The binder covered a surface of a metal-binding protein from Pseudomonadota that consists mostly of loops, including a cysteine-bearing stretch and a methionine-rich one, with a helical tyrosine to one side. All structures and binding effects described here were computed, not measured, and may be mistaken.

Target sequence: MKTMITTLFAALAGLQALAEPTPIDVYKTSTCGCCTAWMSHLGEEGFAPNGRDVEYDALTRFKQHSGVTPSLASCHTARIAGYVIEGHVPAQDIRRLLETRPEAIGLAVPQMPLGSPGMEMGDSRDAFDVLLIRADGSSEVFASYPAN

Starting binder: SKERRMRIIIKALKEIARLMKEEGNSDSFEFLLQNVNLSKEQKEILLKFKDDPDADVSDEELEKFSKKKLERTAIKFFAYYGLKGVFEKIMKEQ

On binder helix 2, F31 lay against target Y56, S74 and C75, and N35 against target Q111. Helix 5 placed I75 and A79 on target L114, M119 and M121, Y80 on the target's T29 to C34 stretch, and R72 in a salt bridge with target D126. Helix 6 met target E120 and M121. Each binder mutant was compared with the parent sequence, the best design up to that point.

K84E left the modelled interface about as good as before. The helix 6 lysine had packed on target E120 and hydrogen-bonded to its backbone, whereas the glutamate rested on target M121. The lysine's contacts appeared dispensable, and it was retained by default.

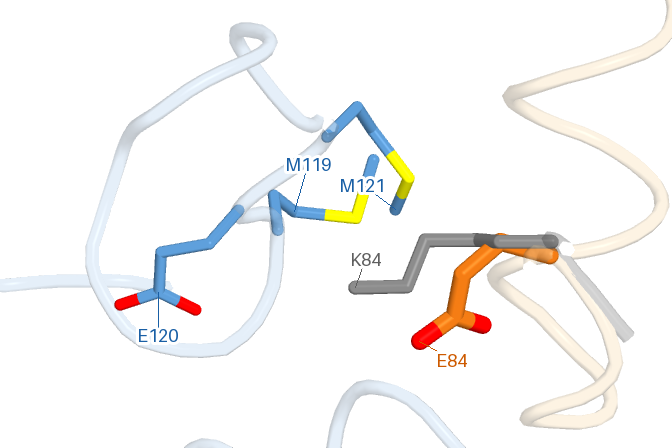
K84E near target M119, E120 and M121, with the old side chain in gray, the new one in orange and target residues in blue. Throughout, dashed lines are the polar contacts of just the one model drawn; the description keeps to bonds found in a majority of the models.

F31I/K76S was a far poorer predicted binder. Binder F31 had packed on target Y56, S74 and C75, while K76 on helix 5 only grazed target Q111, M112, L114 and M119. The mutant could not be placed reliably on the target, so neither new contacts nor the responsible mutation could be identified.

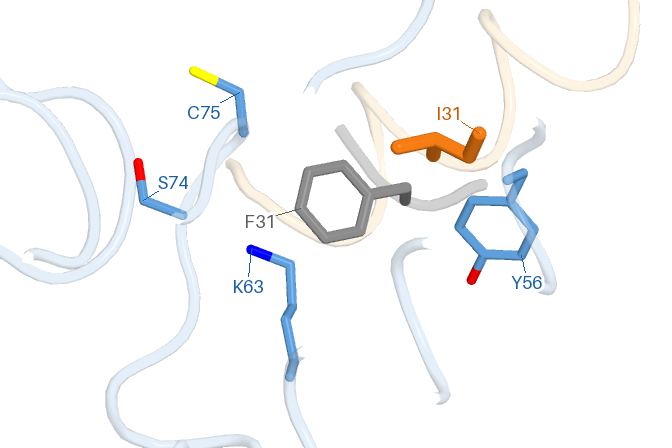
F31I beside target Y56, K63, S74 and C75.

With I75M, the modelled interface improved. Like the isoleucine, the methionine packed on target L114 and M121, but its longer, flexible chain may have fitted these nonpolar partners better. Binder F31 also gained target M112, while Y80 stopped packing on target T31. I75M entered the parent sequence.

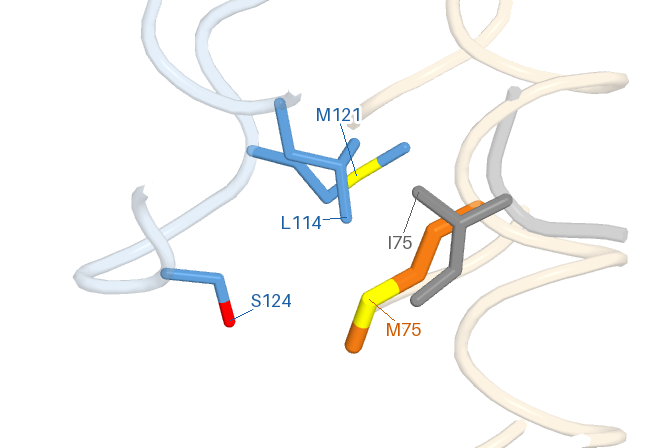
I75M with target L114, M121 and S124.

The modelled interface deteriorated with F31K/K84Y. Of the phenylalanine's target partners, Y56, S74 and M112, the lysine kept only Y56. Binder Y84 still touched target M121 but lacked the salt bridge to target E120 that K84 made in this parent. Either mutation could have contributed, and both were discarded.

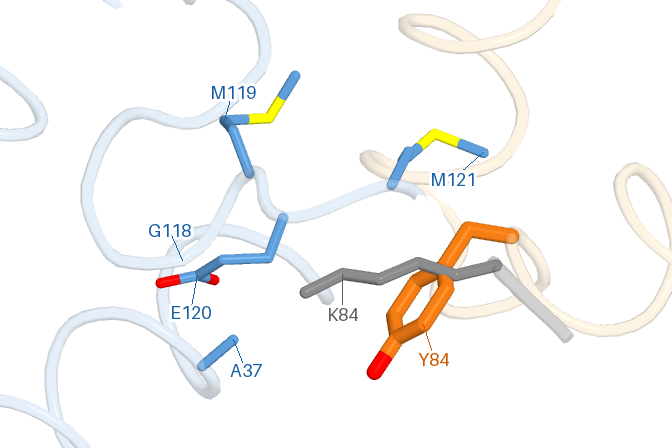
K84Y near target A37 and G118 to M121.

I9Y made no appreciable difference to predicted binding and was not adopted. Neither residue at this helix 1 position made steady contact with the target, which probably explains the indifference.

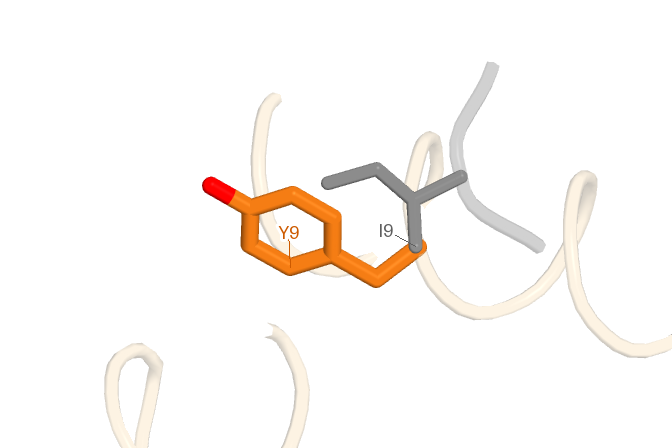
I9Y, with no target residue close enough to be drawn.

N35F gave a better predicted binder. The asparagine had contacted only target Q111, to which it hydrogen-bonded. The phenylalanine spread across target A73, S74, C75, Q111 and M112, and binder K76 also gained M112, although F31 gave up target S74 and M112. Covering this patch with a nonpolar ring apparently outweighed the lost hydrogen bond, and N35F was carried forward.

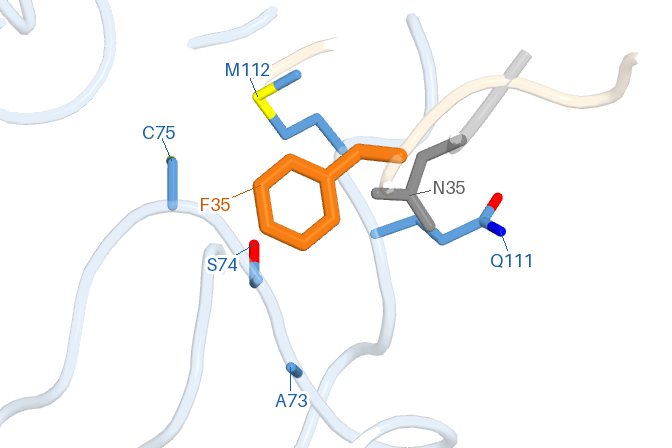
N35F against target A73, S74, C75, Q111 and M112.

For F35H/F87L, the modelled interface deteriorated. The histidine retained only target Q111, suggesting that a smaller, polar ring suited the patch less well. On helix 6, L87 lost the phenylalanine's faint touch on target M121, and binder E88 lost its contacts with target M121 and G122. The two effects could not be separated, and the parent sequence stood.

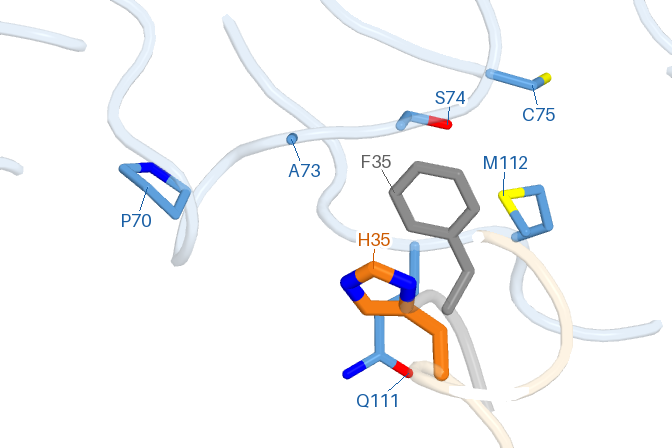
F35H near target P70, A73, S74, C75, Q111 and M112.

A79L improved the modelled interface. The helix 5 alanine had reached only target M119, whereas the leucine packed on M119, E120 and M121, and its backbone hydrogen-bonded to that of target C34. The larger nonpolar side chain probably filled unused space along the methionine-rich loop. It joined the parent sequence.

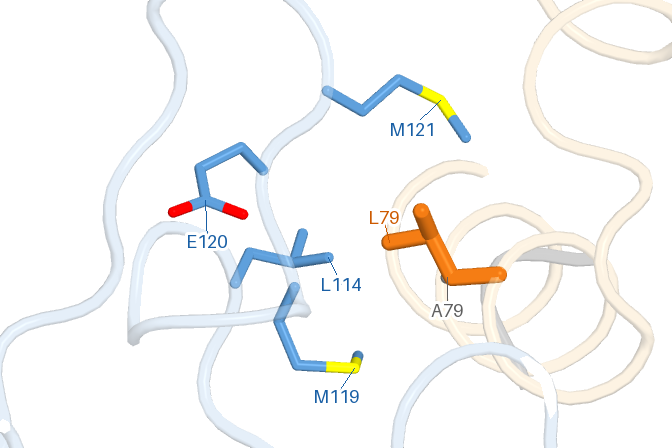
A79L with target L114, M119, E120 and M121.

K76R/F87L yielded a poorer predicted binder and was dropped. The arginine kept the lysine's packing on target M112, L114 and M119, adding a hydrogen bond to the M112 backbone and a salt bridge with target D126. Binder L87 packed on target M121, as F87 had. These contacts did not explain the decline. F87L had now appeared in two unfavorable mutants, but never alone.

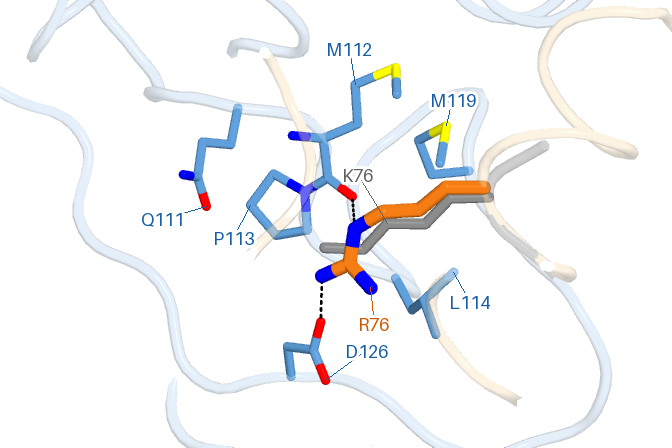
K76R near target Q111 to L114, M119 and D126.

Predicted binding was essentially unchanged by F31Q. The glutamine kept target Y56 but lost target C75, and binder Q34 replaced binder S28 as the hydrogen-bond partner of Y56. With F35 covering the adjacent patch, position 31 seemed not to need a ring, though the parent sequence kept it.

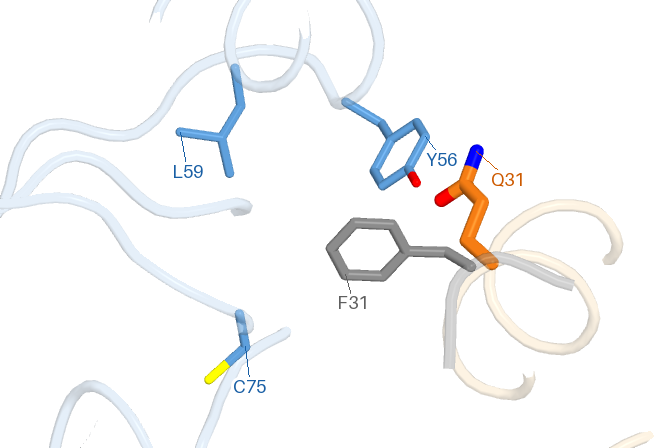
F31Q beside target Y56, L59 and C75.

The reversion F35N was a poorer predicted binder. The asparagine regained its hydrogen bond to target Q111 but abandoned target A73, S74, C75 and M112, and binder K76 also lost M112. This isolated change supported the value of broad packing at position 35, and F35 stayed.

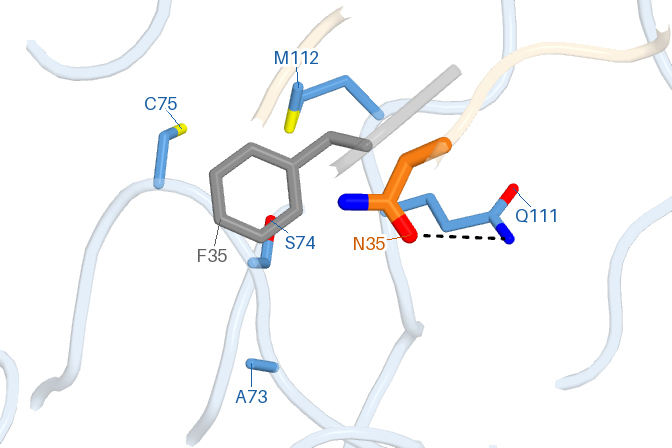
F35N with target A73, S74, C75, Q111 and M112.

S28F/F35L neither improved nor degraded the modelled interface. On binder helix 2, F28 packed on target T29 and Y56, giving up the serine's hydrogen bond to Y56. Binder L35 held all the phenylalanine's partners except target A73 and formed a backbone hydrogen bond with target M112. Leucine thus seemed an adequate substitute, unless F28 was compensating. Neither mutation was kept.

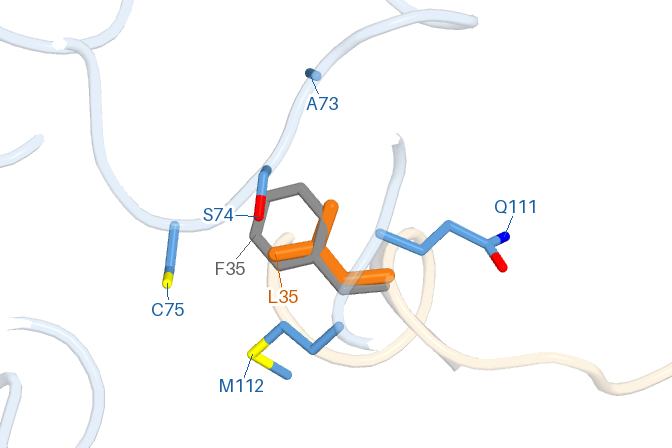
F35L against target A73, S74, C75, Q111 and M112.

Under F31W/F35A, the modelled interface deteriorated. The tryptophan added target S74 and M112 to the Y56 and C75 contacts of binder F31, but the alanine touched only target Q111. A larger ring at position 31 apparently could not replace the bulk removed from 35, although the tryptophan itself may have been unfavorable. The pair was rejected.

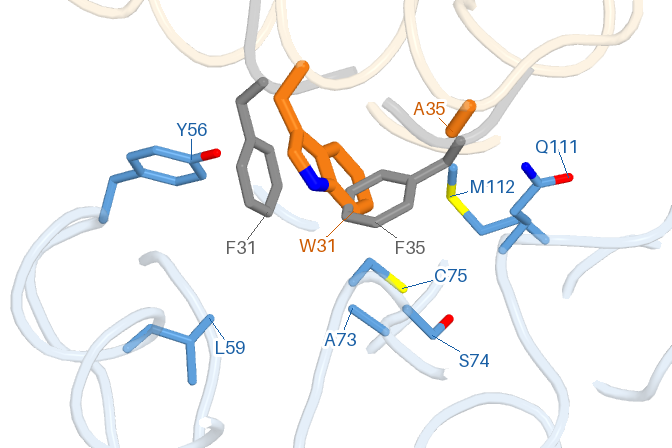
F31W/F35A near target Y56, L59, A73, S74, C75, Q111 and M112.

F31Y was about as good a predicted binder as the parent sequence, which stayed in place. The tyrosine still packed on target Y56 and traded packing on target C75 for a hydrogen bond to its backbone, with no evident net benefit.

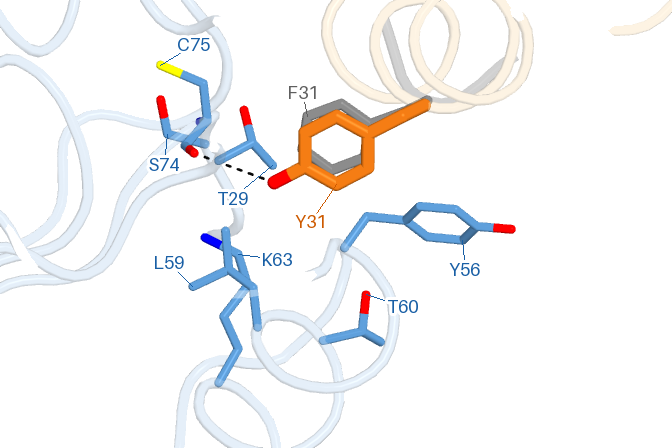
F31Y among target T29, Y56, L59, T60, K63, S74 and C75.

With F31E, the modelled interface held steady. As with glutamine, packing on target Y56 survived, target C75 was lost, and binder Q34 took over the hydrogen bond to Y56. Even a negative charge seemed tolerable here, but it was not carried forward.

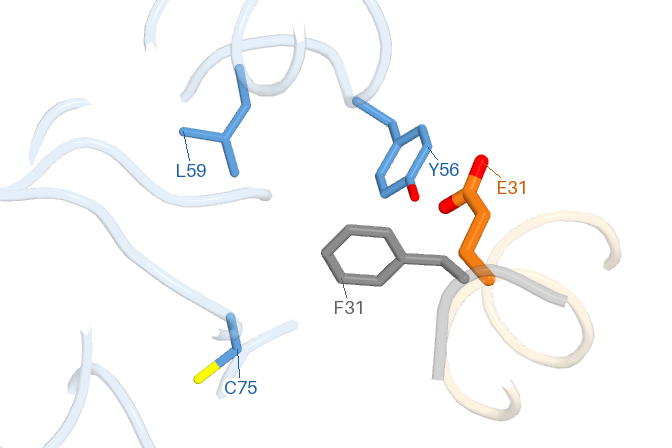
F31E beside target Y56, L59 and C75.

N25V/V36I produced a better predicted binder and became the parent sequence. On binder helix 2, N25 had only brushed target T31 and Y56, whereas the valine packed on T31, plausibly against its methyl group. Loop residue 36 skimmed target Q111 both before and after. Binder S28 gained target T31 and Y80 gained target M112, while some contacts of S28, F31 and K76 were lost. The change was more visible at position 25, but neither mutation was tested alone.

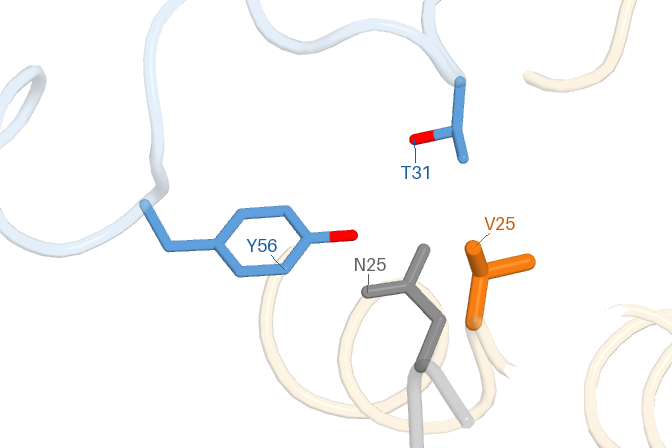
N25V with target T31 and Y56.

This design, carrying N25V/N35F/V36I/I75M/A79L, was the best overall. It was a far better predicted binder than the starting design, and its interface was modelled with confidence.

Final binder: SKERRMRIIIKALKEIARLMKEEGVSDSFEFLLQFINLSKEQKEILLKFKDDPDADVSDEELEKFSKKKLERTAMKFFLYYGLKGVFEKIMKEQ

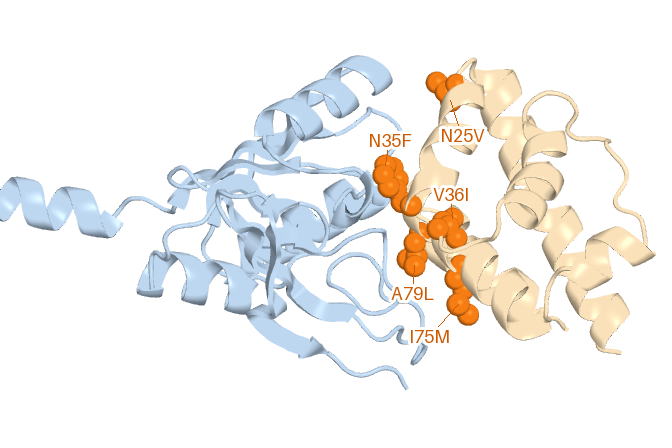
The whole final complex, with the target in pale blue, the binder in pale orange and side chains that differ from the start as orange spheres.

Overall, the predictions favored fuller nonpolar packing on the target's loops. Binder position 35 needed a large hydrophobic side chain, phenylalanine or possibly leucine, over target A73 to C75, Q111 and M112. Methionine at 75 and leucine at 79 suited target L114, M119 and M121, and valine at 25, together with isoleucine at 36, was favored near target T31. Binder Y80, hydrogen-bonded to the target's T29 to C34 stretch, and R72, paired with target D126, were present from start to finish but were never varied. Once F35 was in place, position 31 accepted aromatic, polar or acidic residues against target Y56.

The predictions argued against asparagine at binder position 35 and, less directly, against histidine or alanine there. F31I/K76S was the combination most clearly to avoid, while F31K/K84Y and the pairs containing F87L also fared poorly. Added hydrogen bonds or salt bridges did not reliably improve predicted binding.